Designing a minibinder against holo-[acyl-carrier-protein] synthase

The target was holo-[acyl-carrier-protein] synthase from an unclassified Spirochaetota bacterium.

Target sequence: MIVGTGIDLVKIIRIEELFVQYGDRFLKKILSSEEIKNIPSVQKEEYIAGRFAAKEALAKATEHRFNMTEISVLNDSSGKPFFSGKFFENEMAGKKIHLSISHDGDYAVAFVVIEA

Starting binder: HHSSSRSRIRRELEEVLEELIARFRAQGHPHAVGILEEFFADVASYSDDLASAFLRALRRIMRAIQ

Predicted complex (target, then binder):
């Protein structure tokens, strides 16, 4: 049974502006320590925008509150993104959470579906 | 030539949203239907880049949920 859905769109240029203006303070508000360690050397704004869009989409899909830094978006061996963190062992226990992230040159889009 | 042509990507996005709405309605997921119908109403205002990103995200999630 689907119990929640969320979608979010993030302009990649907005991420560039925030990173120029605030630097590490911006990253430390939206990314986990693991995600920060994984920032790629190229197209880092696209990576950041995708993670932010994913966490915003999750916030729309669930009634439970979370700090964005306590959640990680990781990739499996095939490159598929998934959510990780204690939030998914506690507040989301027993639920299946589907995450999709897509990019173009201007936007990152994330879509979340929660099944119980 | 003065005839407007609709973006192929926006038309495709509308078709995918309609399919998802129909699937979720048939499976008894009224909350998901309501959310998707709100997105459908806005598709005409999307740029081609936004519609393309949205379409890719929807197709990936459709494969993941069957």
């Amino acid at each position: 049974m689907i119990v929640g859905t969320g979608i979010d769109l993030v302009k990649i240029i907005r991420i560039e502006e925030l990173f120029v203006q605030y630097g590490d303070r911006f990253l430390k508000k939206i990314l986990s320590s693991e995600e920060i360690k994984n920032i790629p050397s190229v197209q880092k704004e696209e990576y950041i925008a995708g993670r932010f869009a994913a966490k915003e989409a999750l916030a729309k899909a669930t009634e439970h509150r979370f700090n964005m830094t306590e959640i990680s978006v990781l990739n499996d061996s095939s490159g598929k993104p998934f959510f990780s963190g204690k939030f998914f062992e506690n507040e989301m226990a027993g639920k299946k959470i589907h995450l999709s992230i897509s990019h173009d040159g201007d936007y990152a889009v994330a879509f979340v579906v929660i099944e119980a | 030539h003065h005839s407007s042509s609709r973006s192929r990507i926006r038309r495709e996005l509308e078709e995918v949203l309609e399919e998802l709405i129909a699937r979720f309605r048939a499976q008894g997921h009224p909350h998901a239907v309501g959310i998707l119908e709100e997105f459908f109403a806005d598709v005409a205002s999307y740029s081609d880049d936004l519609a393309s990103a949205f379409l890719r995200a929807l197709r990936r999630i459709m494969r993941a949920i069957q």

All structures here are predicted, and every binding outcome was computed from their interfaces rather than measured.

1. The first variant combined H29→Q, in a binder loop, with S52→R in helix 3. The starting design had no reliable docking position, so neither old residue had a known partner. The pair was predicted to be neutral. The variant also failed to dock convincingly, and the starting design remained the running best.

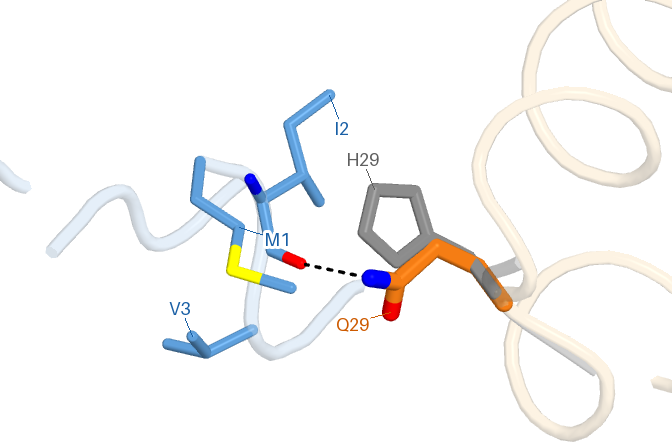
H29→Q near target M1, I2 and V3, with the old binder laid onto the new pose, the old side chain gray, the new one orange and target residues blue. Here and below, any dashes link polar atoms that lie close in one sampled model; the description keeps to bonds found in a majority of the models.

2. H29→Q was next paired with A57→V in helix 3, again on the undocked starting design. This variant came out ahead in the prediction and became the running best, carrying both replacements forward. It settled into a defined pose, with V57 against target strand residues S100, I101, S102, V109 and F111, while Q29 only grazed target I2 and V3. Valine probably filled space that alanine could not, though it was never tested alone.

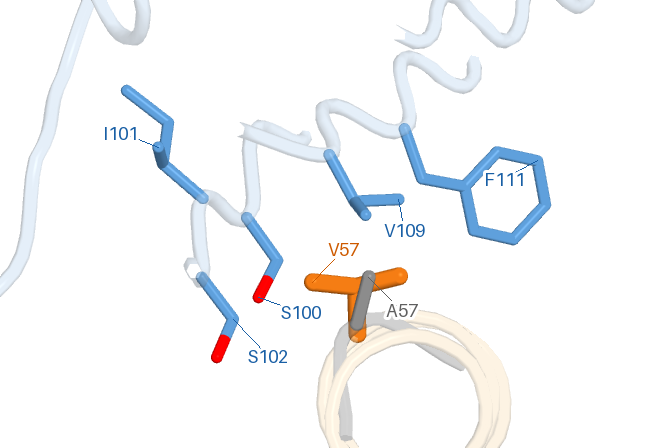
A57→V beside target S100, I101, S102, V109 and F111.

3. F54→Y and R60→H both altered helix 3. Binder F54 had rested on target I7, L9 and V109, and binder R60 lay against target S100 and hydrogen-bonded to the I101 backbone. Predicted affinity was far lower, and the pose became uncertain. Either replacement could have been responsible: tyrosine brings a hydroxyl to a nonpolar patch, and histidine lacks arginine's reach.

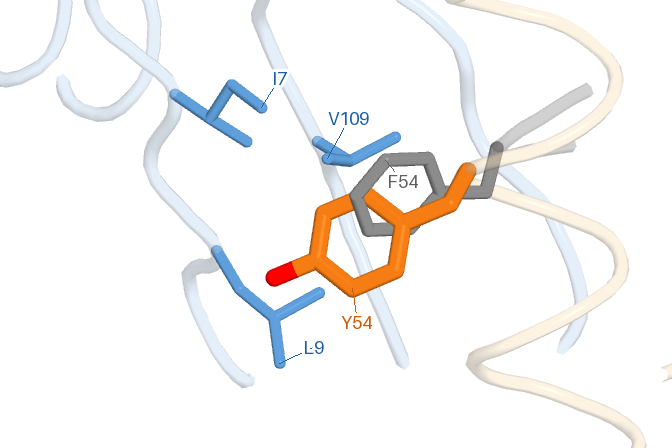
F54→Y with target I7, L9 and V109.

4. F39→Y changed a helix 2 residue that touched target I7 and L9, while R60→Y replaced the arginine at target S100 and I101. The variant ranked lower. Y39 stayed on I7 and hydrogen-bonded to its backbone but left L9; Y60 kept S100 but lost the bond to I101. Binder Q29 gained packing on target I2, while binder I35 and L50 slipped off target K60 and D104, respectively. The new hydrogen bond apparently did not repay these losses.

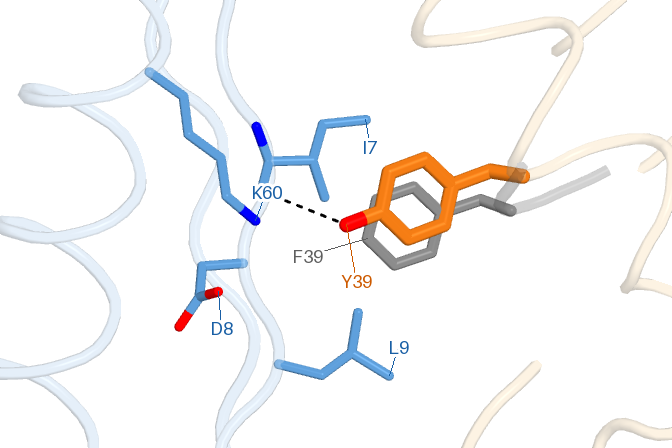
F39→Y among target I7, D8, L9 and K60.

5. Aromatic rings were introduced by I35→F in helix 2 and L50→Y in helix 3. Binder I35 had touched target K60, and binder L50 sat against target D104 and Y107, its backbone hydrogen-bonded to D104. The design was predicted to bind more weakly. No dependable pose remained, perhaps because one or both rings were too bulky for these sites.

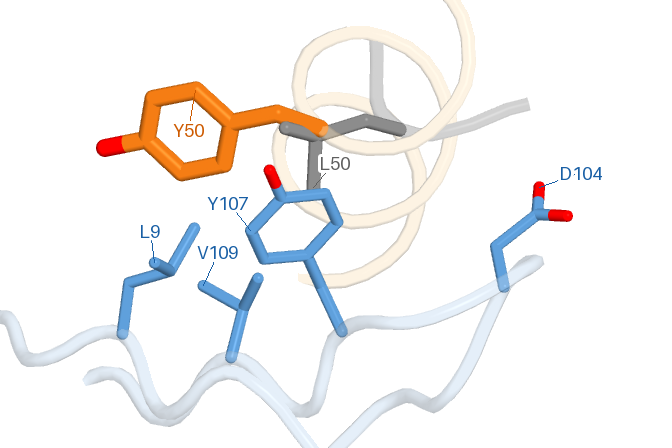
L50→Y shown with target L9, D104, Y107 and V109.

6. R23→K changed a helix 1 residue with no consistent target partner, and L58→R changed a helix 3 residue resting on target F111. Together they were predicted to be strongly deleterious, and the binder no longer docked reliably. A charge in place of leucine's nonpolar contact seemed the likelier cause, although the lysine could not be excluded.

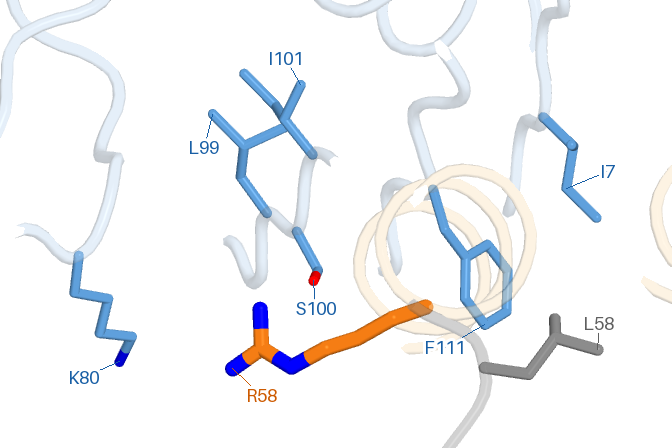
L58→R with target I7, K80, L99, S100, I101 and F111, the variant laid onto the earlier design's pose.

7. A53→R was combined with F54→Y. Binder A53 had only brushed target S102, H103 and D104, while its neighbor F54 covered target I7, L9 and V109. This variant came out far behind in the prediction, without a settled pose. Both variants containing Y54 had now fared badly, which cast suspicion on the hydroxyl, but arginine may also have been too large for the space around position 53.

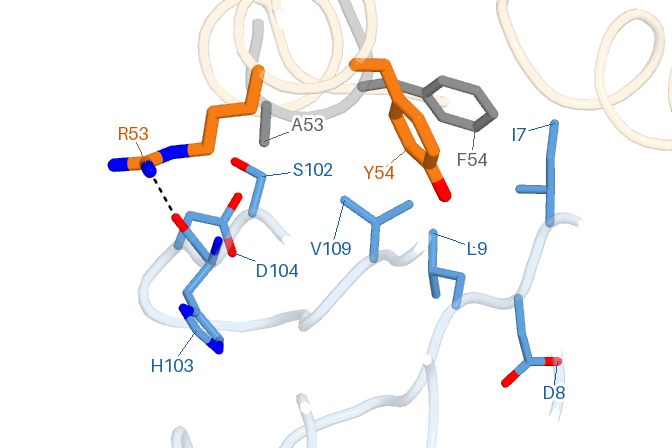
F54→Y and A53→R alongside target I7, D8, L9, S102, H103, D104 and V109.

8. R60→K alone replaced the binder side chain that lay on target S100 and hydrogen-bonded to the I101 backbone. Predicted affinity was lower. The lysine hardly reached S100 and made no bond to I101; binder D49 also lost target D104, and binder F54 lost target L9. Since the charge was unchanged, the site probably depended on arginine's length and flat, hydrogen-bonding guanidinium group, which histidine and tyrosine also lacked.

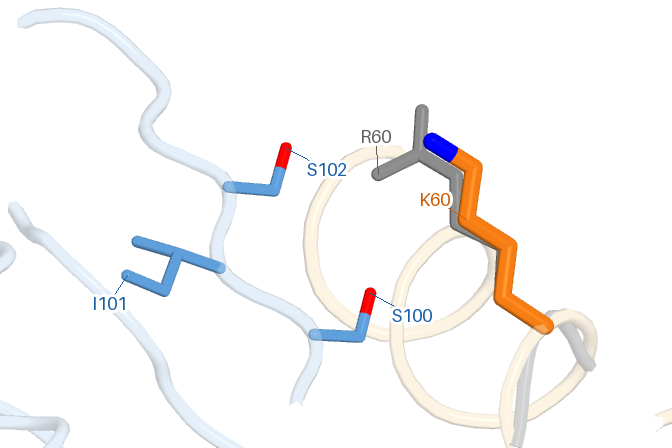
R60→K next to target S100, I101 and S102.

9. R23→V replaced the helix 1 arginine that had no lasting contact with the target. The variant ranked lower. Valine made no regular contact either, yet binder F54 came off target L9 and binder I65 came off target I2. Local contacts did not explain the result; valine's weak helix-forming tendency may have acted indirectly.

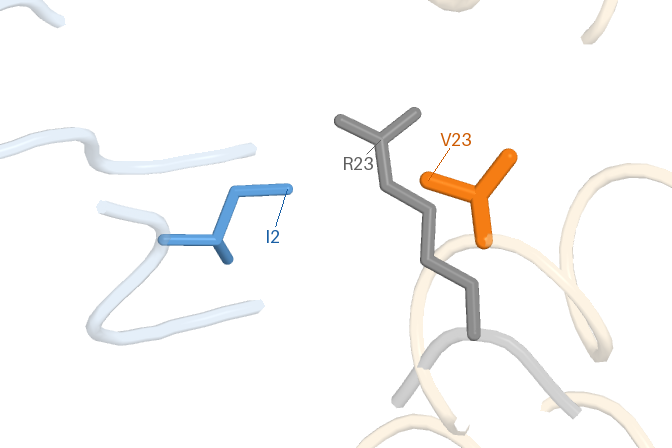
R23→V in relation to target I2.

10. I61→L swapped isomers in helix 3, where the isoleucine lay across target H98, L99, S100, F111 and V113. The replacement was predicted to be deleterious. Leucine kept most of these partners but lost L99, and binder I35, L50 and R60 lost their packing on target K60, D104 and S100, respectively. With size and hydrophobicity unchanged, isoleucine's branching close to the backbone probably fitted the strands better.

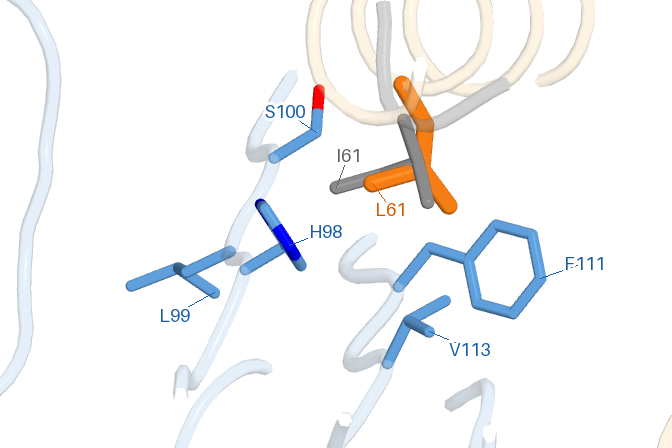
I61→L over target H98, L99, S100, F111 and V113.

11. F39→I and V57→T came together. Binder F39 had touched target I7 and L9, and binder V57 was seated on target S100, I101, S102, V109 and F111. The variant was predicted to bind far more weakly and had no credible pose. Threonine resembles valine in shape but would put a hydroxyl close to V109 and F111, while isoleucine offers less surface than phenylalanine. Their effects could not be separated.

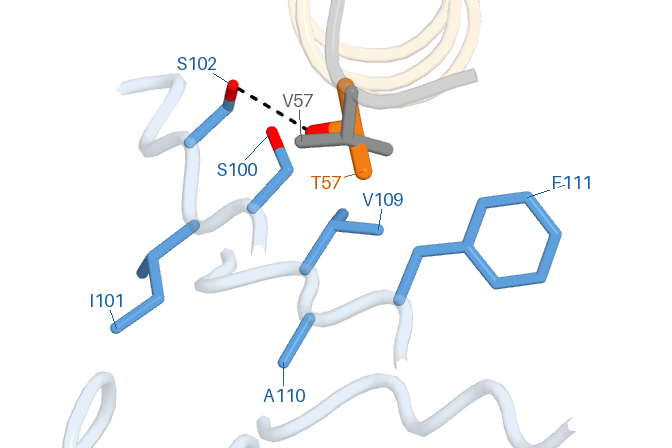
V57→T amid target S100, I101, S102, V109, A110 and F111.

12. Q27→R in helix 1 accompanied L36→F in helix 2. Both old residues had made only glancing contacts, Q27 with target I2 and L36 with target I7. The design ranked far lower, with its docking unresolved. Such light contacts did little to explain so large a drop, though a ring at position 36 might have crowded the interface or the binder's own core.

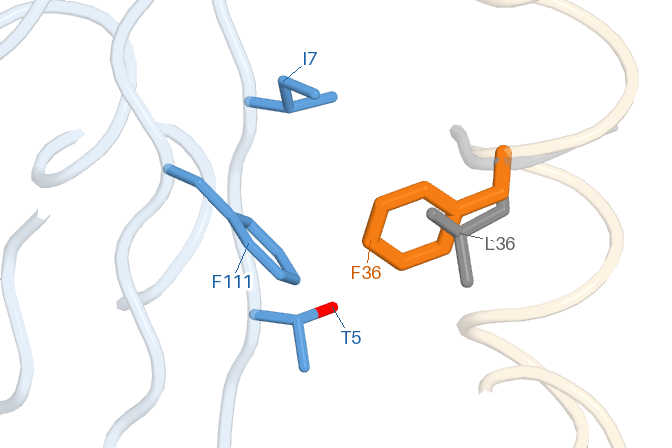
L36→F near target T5, I7 and F111.

13. A32→M lengthened a helix 2 side chain that sat on target T5. Alongside it, I65→R changed the end of helix 3, where isoleucine touched target I2, H98, V113 and E115. Predicted affinity was much lower, and the pose was lost. Methionine may have held helix 2 away from the target strand, or arginine may have spoiled the nonpolar packing despite the nearby glutamate.

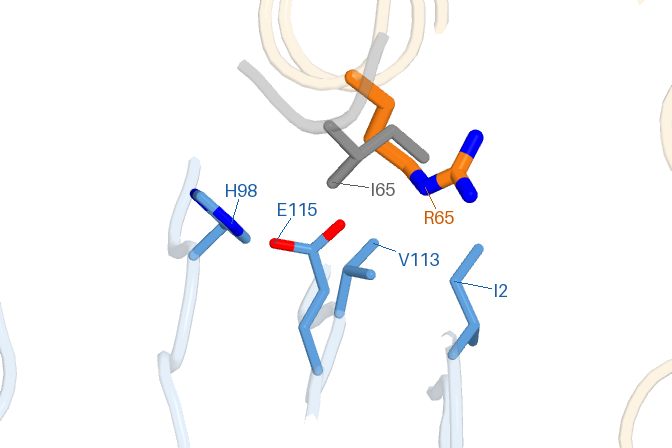
I65→R with target I2, H98, V113 and E115.

14. F24→I reduced a helix 1 side chain that lay against target I2 and T5. It was predicted to be beneficial and was carried into the running best. I24 kept only I2, but binder Q27 now hydrogen-bonded to the I2 backbone, and both Q27 and Q29 packed on target M1. Binder A32, F39 and I65 gave up target T5, L9 and V113, respectively. Removing the ring probably let the end of helix 1 settle closer to the target's N-terminus.

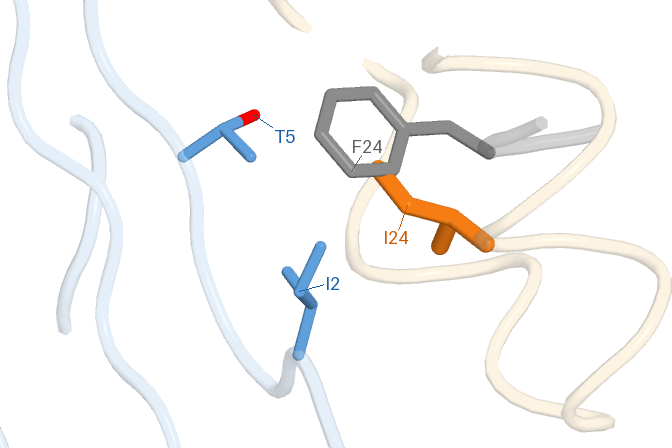
F24→I beside target I2 and T5.

15. Q29→M replaced the loop glutamine then resting on target M1. The variant came out behind in the prediction. Methionine packed on target V3 instead, and binder A32 shifted from target I2 to G4. A more hydrophobic side chain evidently brought no advantage here, although these small rearrangements did not clearly account for the loss.

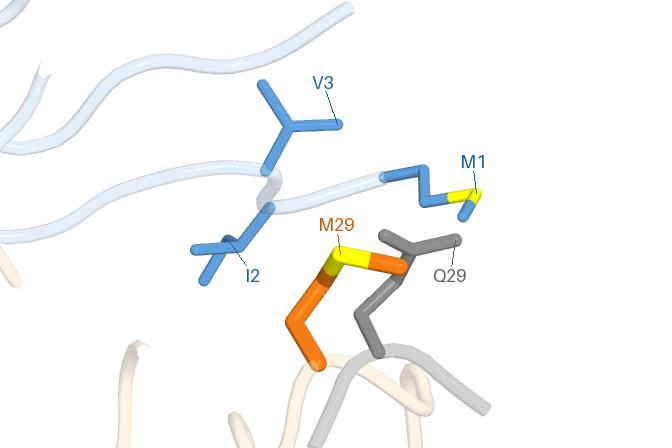
Q29→M with target M1, I2 and V3.

16. H31→R in helix 2 was paired with S52→R in helix 3. Binder H31 had only skimmed target V3, and binder S52 had no regular partner. The variant was predicted to bind far more tightly and became the running best, with both arginines kept. R31 packed against target E63, formed a salt bridge with it and hydrogen-bonded to the backbone of target K60. Binder Q29 moved from target M1 to I2, and binder A32 from target I2 and V3 to G4 and T5. R52 found no stable partner, so R31 was the likelier source of the gain, though it was not introduced alone.

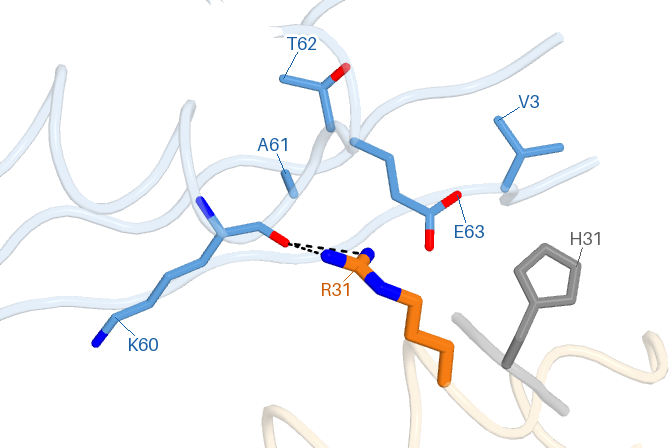
H31→R near target V3, K60, A61, T62 and E63.

17. R31→E reversed the charge of the binder residue that engaged target E63 and the K60 backbone. Predicted affinity was lower. The glutamate held no steady contact, and binder Q29, A32 and F39 lost target I2, T5 and D8, respectively. New packing of binder Q27 on target I2 and a hydrogen bond from binder R60 to target S100 did not compensate. Glutamate cannot donate the backbone hydrogen bond and would be repelled by E63, which supported a real role for R31.

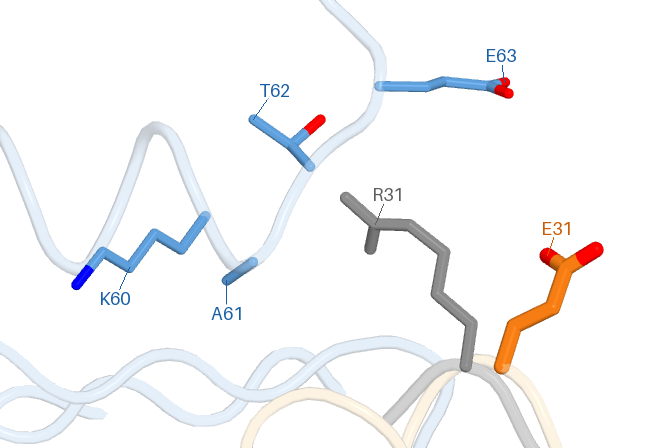
R31→E with target K60, A61, T62 and E63.

The best design overall was variant 16, carrying F24→I, H29→Q, H31→R, S52→R and A57→V. It ranked far higher than the start and had a confidently predicted interface.

Final binder: HHSSSRSRIRRELEEVLEELIARIRAQGQPRAVGILEEFFADVASYSDDLARAFLRVLRRIMRAIQ

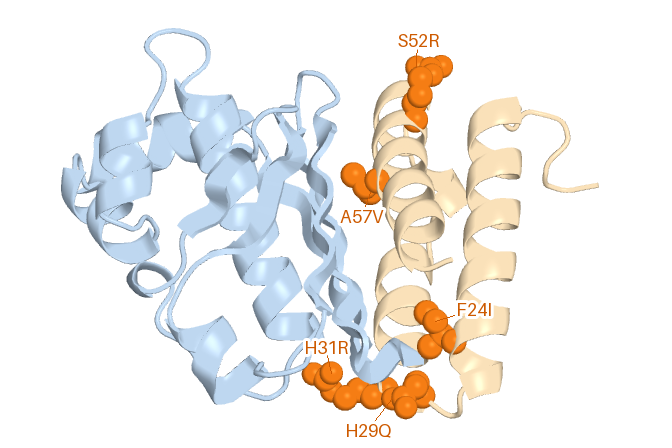
The whole final complex, with the target pale blue, the binder pale orange and side chains that differ from the start as orange spheres.

Taken together, the predictions favored closely fitted nonpolar side chains over the target's strands. Binder V57 and I61 covered the surface around target S100 and F111, with binder L20, L36 and L58 also on F111. Binder F39 and F54 lay over target I7 and L9, and binder L50 and I65 held the flanks at target Y107 and H98. Near the target's N-terminus, the preferred binder residues were isoleucine over phenylalanine at 24 and glutamine over methionine at 29, with Q27 and A32 hydrogen-bonding to the target at I2 and T5.

For polar anchors, the predictions favored arginine at binder position 31, reaching target E63 and the K60 backbone, and at 60, reaching the target I101 backbone. Binder R56 added hydrogen bonds to target S102 and H103. They argued against an acid at 31, and against even conservative replacements such as lysine at 60 or leucine at 61. Valine at 23 was disfavored despite making no steady contact. Added hydroxyls, charges or bulk in the packed center also looked best avoided, although that evidence came only from paired replacements.